# Residue replacements in a minibinder against a Prevotellaceae lysozyme

The target is a lysozyme from Prevotellaceae, possibly a single domain of the full protein, and the binder is a helical miniprotein of 77 residues.

Target sequence: MQITDTLLQKLMEMEGCRLSAYRDEGGVPTIGYGHTRGVRMGDRISPQQARDWLLQDATEVMRQVRRLHVARTEAQLEALTSFAFNVGIGRLKQSTLLKTIRQGGSKAAIQRQFKRWVYAGGSKLPGLVARRQWEAEHFFAPSYPTDDEIIDRV

Starting binder sequence: DFEDDVDEILEEYPNLSKKQKKQIRKAAKKLKKKIPKDLSWILSAILDLIQNDADIFLELVEIGSDELVEYFKAKYR

A model of the two together, with the target as the first chain:
């Protein structure tokens, strides 16, 4: 599965975009939709470059999430990709969210674990609350099986 | 807020004694003040730990906030 236009648009809405380099909360030079690789303060990019880097970065995160072998549907893969893109793959790997999914936890249990990850800048942020809510709902949206669940030949 | 999120967890998991819940609330409130703003994701990790293993959380609080921050940075690397 590749990044769909729907997921890309959702990430663009949730990440925001800056066309001039800035420092994130950890002091890391950042540009576009949260891109950090090779960024130096003073860099500027076009909107198209920001979109292209978002696609590349989200594709890599989706590959990392796919390697966890926990997503059964494309919607689950998308929800976890959005989560890992924002929170970090290492935090997903060690989270009770991932543990709960692997153990076959209930919808309520899984959704509650998504909603724990809402703190940045010293406080609970409404934008993160909304993002976690969308990810929790999307995880259970009707969707196609992932490649692992599909026979590749017609 | 964070204290409300801690309370929600403690109400959902009533196997803890009243004394343990009081200790957890007190420790969590204290830690909130000591976590650097650029490491605020640790607040989410603290909620996760309290839910998973409150005894480990209380042990980590006893060793100090700097050591706790390093624990989470290493665990979630």
């Amino acid at each position: 599965m590749q990044i769909t236009d729907t997921l890309l648009q959702k990430l663009m809405e949730m990440e925001g975009c800056r066309l001039s380099a800035y420092r994130d909360e950890g002091g890391v030079p950042t540009i576009g939709y949260g891109h950090t690789r090779g960024v130096r303060m003073g860099d500027r990019i076009s909107p198209q470059q920001a979109r292209d880097w978002l696609l590349q970065d989200a594709t890599e995160v989706m590959r990392q999430v796919r390697r966890l072998h926990v997503a059964r549907t494309e919607a689950q893969l998308e929800a976890l990709t959005s989560f890992a893109f924002n929170v970090g793959i290492g935090r997903l790997k060690q989270s009770t969210l991932l543990k709960t999914i692997r153990q076959g936890g209930s919808k309520a249990a899984i959704q509650r674990q998504f909603k724990r990850w809402v703190y940045a800048g010293g406080s609970k942020l409404p934008g993160l609350v909304a993002r976690r809510q969308w990810e929790a709902e999307h995880f259970f949206a009707p969707s196609y099986p992932t490649d692992d669940e599909i026979i590749d030949r017609v | 807020d964070f204290e409300d999120d801690v309370d929600e967890i403690l109400e959902e998991y009533p196997n803890l004694s009243k004394k343990q819940k009081k200790q957890i609330r007190k420790a969590a409130k204290k830690l909130k003040k000591k976590i650097p703003k650029d490491l605020s994701w640790i607040l989410s990790a603290i909620l996760d730990l309290i839910q998973n293993d409150a005894d480990i959380f209380l042990e980590l609080v006893e060793i100090g906030s700097d050591e706790l921050v390093e624990y989470f940075k290493a665990k979630y690397r």

The target site combines helical residues, including Arg91, Gln94, Thr96, Lys99, Arg112, Gln113 and Arg116, with a loop from Trp117 to Lys124 and another bearing Glu25 and Gly26. Binder helix 3 supplies most of the contacts, supported by helices 1 and 5. Each design derives from, and is compared with, the best so far, called the working design. All structures and effects on binding are computed, and only experiments could confirm them.

## E12D+A45I+D48N

The E12D+A45I+D48N design underperforms the starting binder in silico. Originally, binder Glu12 forms a salt bridge with target Arg112, Ala45 grazes target Trp117, and Asp48 hydrogen-bonds to target Thr96. Shorter reach, added bulk or lost charge could each matter, but the variant cannot be placed reliably.

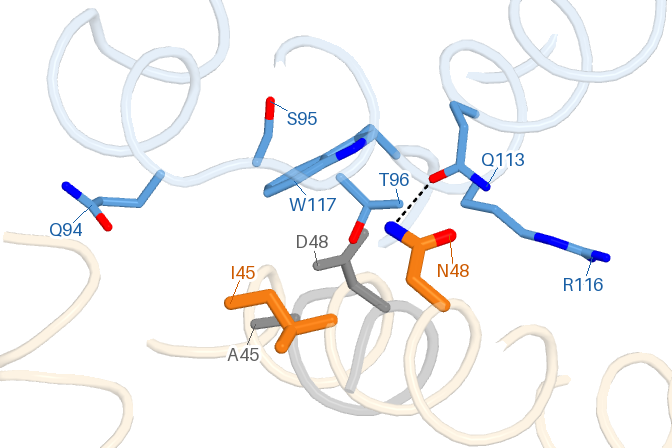
D48N and A45I near target Thr96 and Trp117, with old side chains gray, new ones orange and target residues blue. These views use one predicted model apiece and draw its polar contacts as dashes; only those that persist from model to model count as bonds in the text.

## D48T+Q51E

D48T+Q51E is predicted to diminish binding sharply. Both replacements alter hydrogen-bonding residues in helix 3: binder Asp48 engages target Thr96, and binder Gln51 engages target Gln113 and Arg116. Without a dependable model of the new complex, their effects cannot be separated.

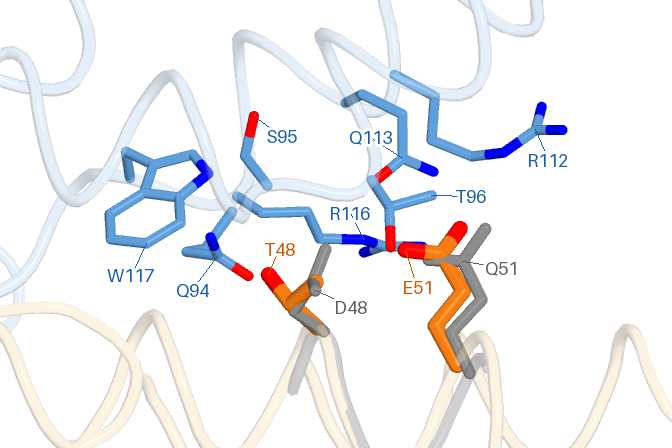
D48T+Q51E laid onto the earlier pose, beside target Thr96, Gln113 and Arg116.

## I35L+A45G

I35L+A45G comes out far ahead in the prediction and becomes the working design. Binder loop position 35 has no persistent target contact with either side chain, and position 45 only brushes target Trp117 before and after. Binder Asp48 gains packing against that tryptophan, while Ser40 and Lys75 lose theirs against target Tyr119 and Gln94, respectively. These shifts do not explain so large a gain.

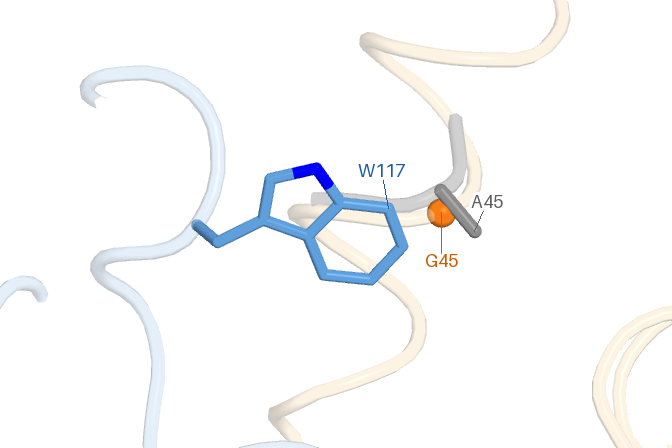
A45G beside target Trp117.

## D48S+K75N

With D48S+K75N, predicted affinity decreases steeply. Binder Asp48 lies against target Ser95, Thr96 and Trp117 and hydrogen-bonds to the threonine, whereas binder Lys75 in helix 5 scarcely reaches target Gln94. Serine may be too small to preserve the packing, although the new arrangement is uncertain and neither replacement is tested alone.

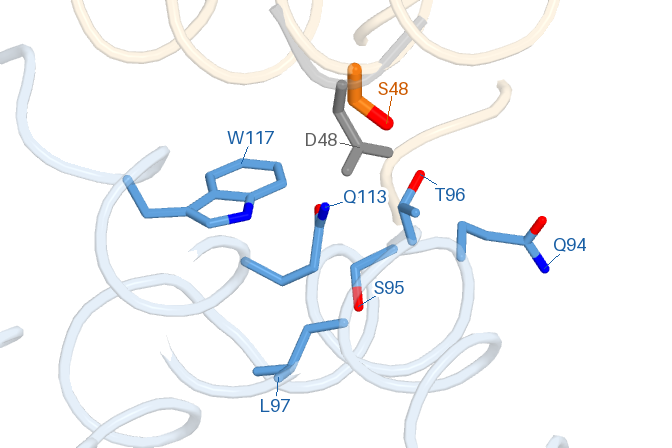
D48S superimposed on the earlier pose, near target Ser95, Thr96 and Trp117.

## G45A+Q51E+N52D

The combination G45A+Q51E+N52D is predicted to be beneficial and is carried forward. The restored binder Ala45 rests against target Trp117. Binder position 51 exchanges a hydrogen bond to target Gln113 for salt bridges with Arg112 and Arg116, and position 52 exchanges one to target Thr96 for packing there and a salt bridge with Lys99. Acids plausibly suit this basic patch, although D48T+Q51E shows that binder Glu51 does not guarantee a gain.

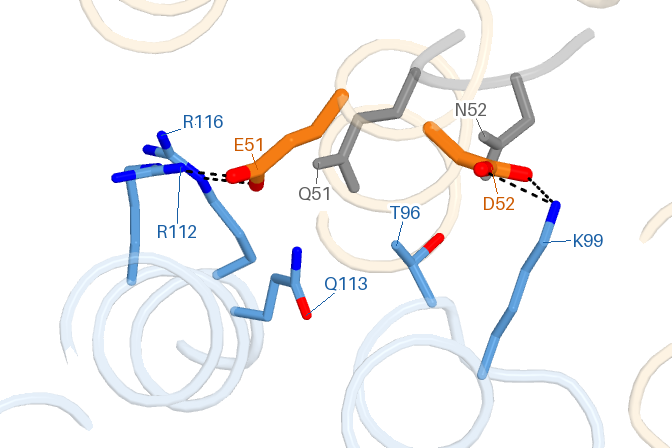
Q51E and N52D facing target Lys99, Arg112 and Arg116.

## D38L+E51A

D38L+E51A comes out behind in the prediction. Binder loop position 38 remains marginal to target Glu25. Alanine at binder position 51 cannot keep the salt bridges to target Arg112 and Arg116, and binder Glu8 also loses its bridge to the latter. Poorer charge pairing is a likely cause.

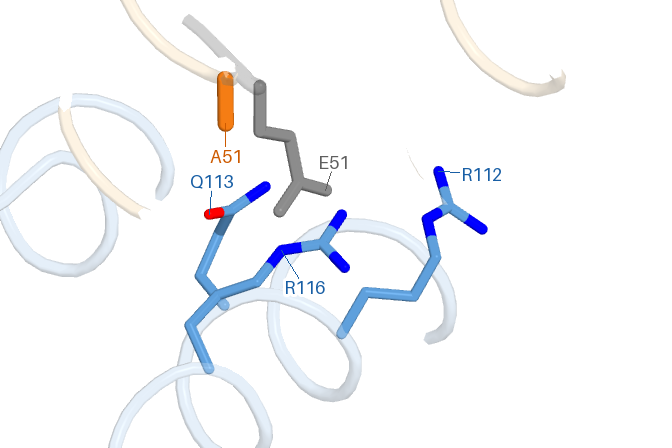
E51A opposite target Arg112, Gln113 and Arg116.

## F2E+E8W+S44L+K75Q

The F2E+E8W+S44L+K75Q design underperforms badly in silico and yields no trustworthy complex. In the working design, binder Phe2, Glu8 and Lys75 engage target Tyr119, Arg116 and Gln94, respectively. Binder Ser44 hydrogen-bonds to the target backbone at Arg116, Val118 and Tyr119. Leucine lacks the hydroxyl and may crowd that backbone, one of several possible costs.

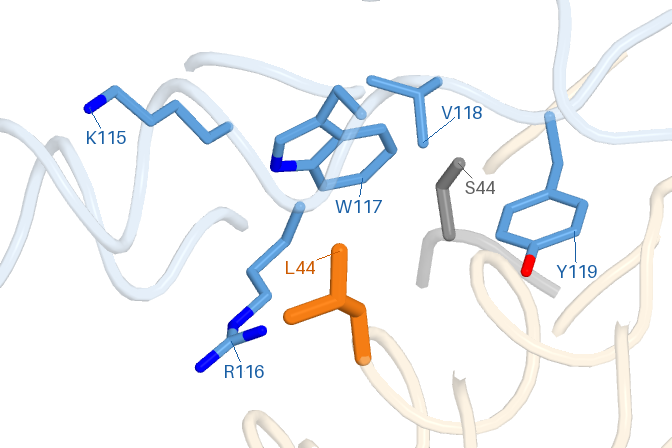
S44L overlaid on the earlier pose, alongside target Arg116 through Tyr119.

## D48N+Y76K

D48N+Y76K is predicted to be strongly deleterious. It neutralizes binder Asp48 beside target Thr96 and removes the ring of binder Tyr76, which nestles against target Arg91, Gln94 and Trp117. A lysine near that arginine could be repelled, though the variant's geometry is unresolved.

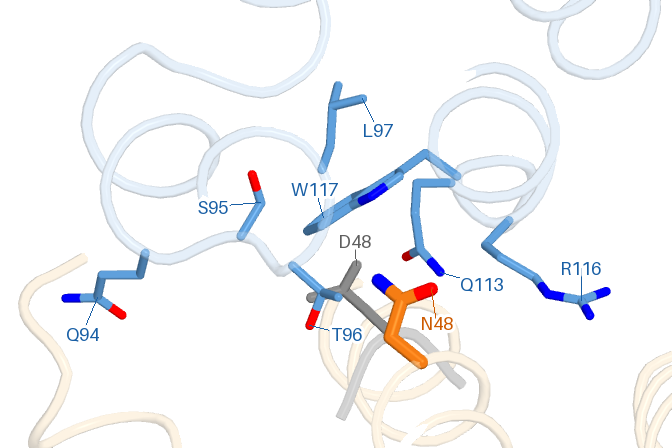
D48N among target Ser95, Thr96 and Trp117.

## D5H+Y76F

Predicted affinity decreases greatly with D5H+Y76F. Binder Asp5 in helix 1 hydrogen-bonds to target Tyr119 and pairs with target Lys124, a salt bridge that histidine cannot reproduce. Binder position 76 keeps its ring but loses its hydroxyl. No reliable binding mode emerges, and either loss could be responsible.

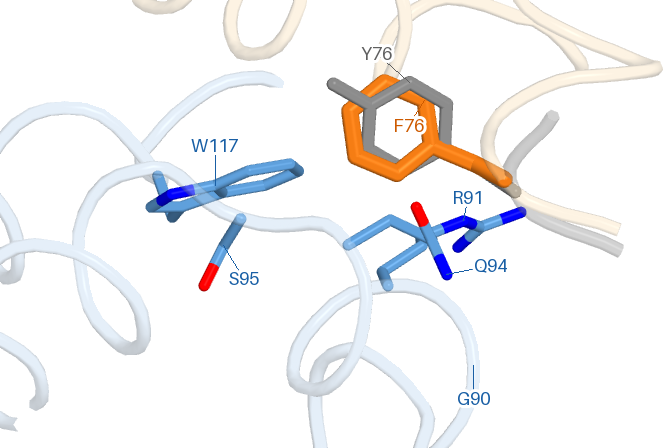
Y76F near target Arg91, Gln94 and Trp117.

## I9V+D38E+E51Q

I9V+D38E+E51Q falls far behind in the prediction. The smaller binder Val9 hardly reaches target Arg116, while binder Glu38 settles against target Glu25. Binder Gln51 offers hydrogen bonds to target Gln113 and Arg116 in place of salt bridges. Elsewhere in the binder, Glu8 loses its bridge to target Arg116, and Ser44 and Leu47 lose contacts with target Tyr119. These losses apparently outweigh a new hydrogen bond between binder Asp52 and target Thr96.

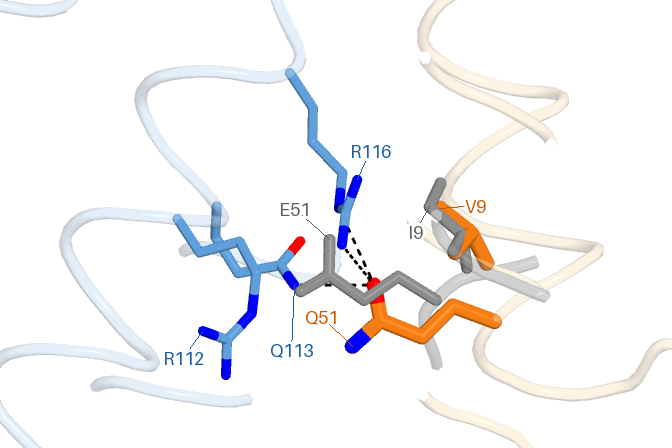
E51Q and I9V around target Arg112, Gln113 and Arg116.

## L47N+E51Q+D52N+I63E

Together, L47N+E51Q+D52N+I63E are predicted to diminish binding severely, and the binder's position becomes uncertain. Binder Leu47 ordinarily lies against target Arg116 and Tyr119, while Ile63 in helix 4 makes no lasting target contact. Losing that leucine's nonpolar surface, along with the charges that pair with target Lys99, Arg112 and Arg116, probably contributes.

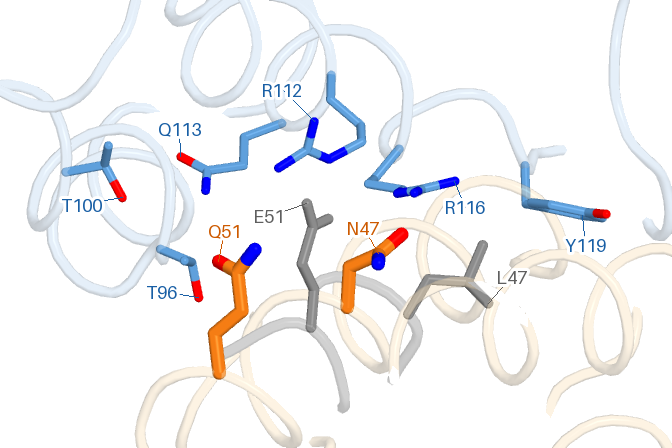
L47N and E51Q mapped onto the earlier pose, near target Arg112, Arg116 and Tyr119.

## D5T+I9Q+S40H+L49Q

D5T+I9Q+S40H+L49Q underperforms by a wide margin in silico, with no credible placement. Beforehand, binder Asp5 pairs with target Lys124, Ile9 leans on target Arg116, and Ser40 hydrogen-bonds to the backbone of target Gly122. Histidine may be too large for this close approach. Binder Leu49 lacks a stable target contact, so its replacement might act through the fold.

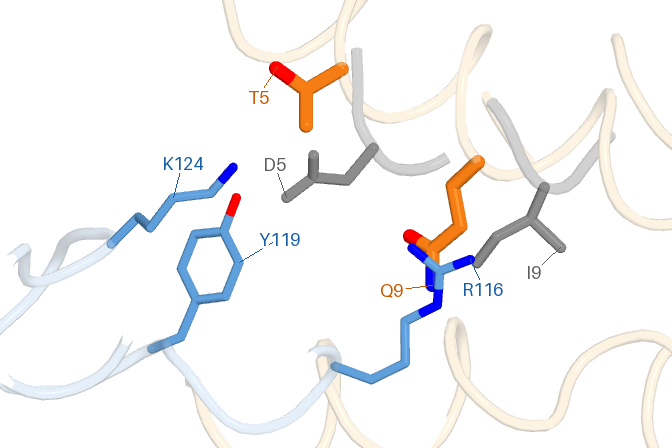
D5T and I9Q laid onto the earlier pose, beside target Arg116, Tyr119 and Lys124.

## A45G+L47A+D52N

For A45G+L47A+D52N, the predicted effect is highly deleterious. The first two replacements trim helix 3 side chains that meet target Trp117, Arg116 and Tyr119, and the third removes the charge facing target Lys99. The new contacts are unknown. Since binder Gly45 appears in an earlier improvement, the other two are the likelier causes.

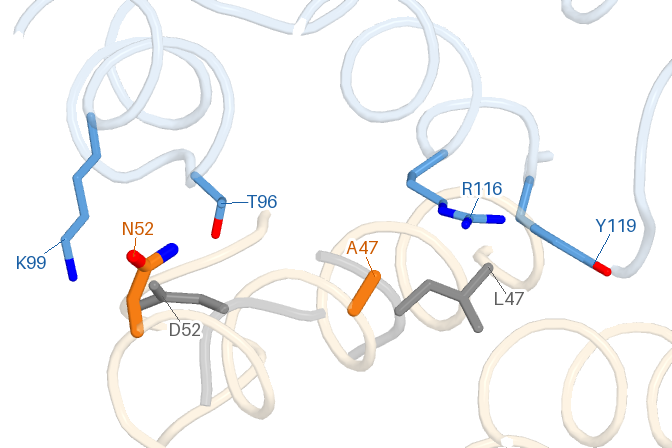
L47A and D52N superimposed on the earlier pose, near target Lys99, Arg116 and Tyr119.

## Y71F+K75Y

Y71F+K75Y is predicted to boost binding, and both helix 5 replacements enter the working design. Binder position 71 makes no sustained target contact in either form. Binder Tyr75, like the lysine before it, hydrogen-bonds to and rests against target Gln94, while binder Glu51 gains packing with target Gln113. A rigid ring may present a better surface than flexible lysine, but its contribution is not isolated.

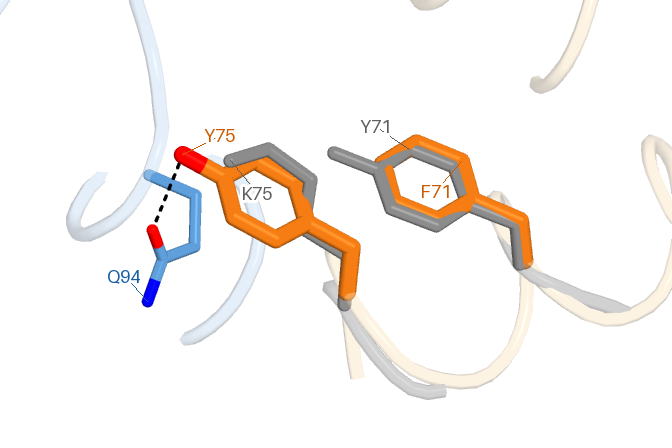
K75Y and Y71F with target Gln94.

## F2L+E8R+D48N+E51K

With F2L+E8R+D48N+E51K, predicted affinity decreases markedly, and the complex cannot be modelled with confidence. Binder Glu8 and Glu51, both partners of target Arg116, become positive, which suggests repulsion. The binder also loses an aromatic ring against target Tyr119 and a charge beside target Thr96.

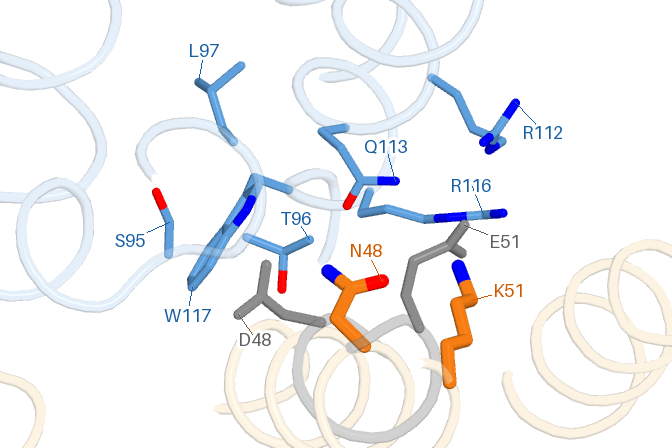
D48N and E51K overlaid on the earlier pose, facing target Thr96, Arg112 and Arg116.

## L35I+D48T+A54P+V69I

L35I+D48T+A54P+V69I outperforms the working design in silico and replaces it. Binder positions 35, 54 and 69 have no consistent target contact before or after. Binder Thr48 gives up the aspartate's network around target Thr96 and sits against target Arg116. Binder Asp52 now hydrogen-bonds to target Thr96, losing its bridge to Lys99, and binder Ser40 and Trp41 gain packing with target Tyr119 and Trp117, respectively. Compensation by binder Asp52 may explain why threonine is tolerated here, unlike in D48T+Q51E, but no single replacement can be credited.

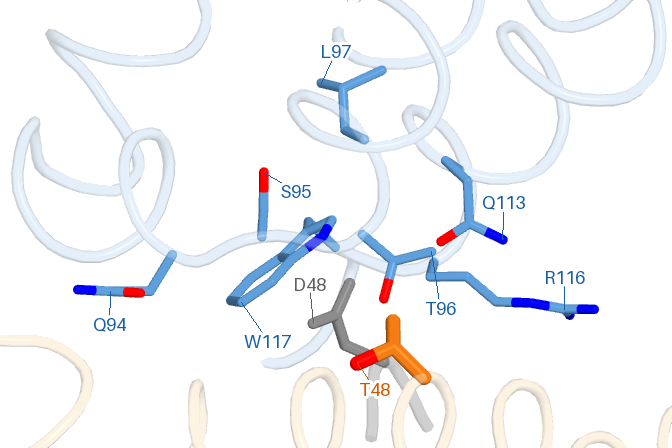
D48T near target Thr96, Arg116 and Trp117.

## The resulting binder: D48T+Q51E+N52D+A54P+V69I+Y71F+K75Y

This last design is the best overall, coming out far ahead of the start in the prediction, with a confidently modelled interface. Binder positions 35 and 45 are back to their original residues.

Final binder sequence: DFEDDVDEILEEYPNLSKKQKKQIRKAAKKLKKKIPKDLSWILSAILTLIEDDPDIFLELVEIGSDELIEFFKAYYR

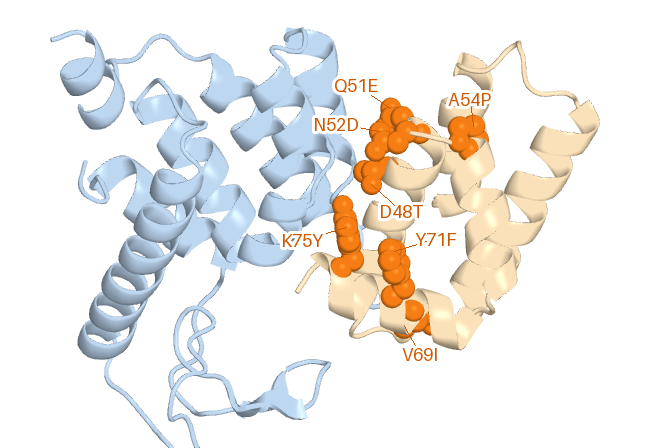
The final complex, with the target pale blue, the binder pale orange and side chains that differ from the start as orange spheres.

The predictions favor an acidic binder face against this basic site: Glu51 for target Arg112 and Arg116, Glu8 for target Arg116, Asp5 for target Lys124, and Asp52 near target Thr96 and Lys99. They also favor hydrophobic side chains at binder positions 2, 9 and 47, against target Tyr119 and Arg116, and tyrosines at binder positions 75 and 76 near target Gln94. Small residues suit the close approaches, with binder Ser40 and Ser44 bonding to the target backbone and alanine or glycine at binder position 45. Binder position 48 accepts aspartate or, in a suitable background, threonine.

The predictions disfavor neutralizing or reversing the acids that face the target's arginines and lysines, enlarging the small helix 3 residues, and making the hydrophobic contacts smaller or more polar. Because every design combines replacements, these preferences are inferences, and each may depend on the surrounding sequence.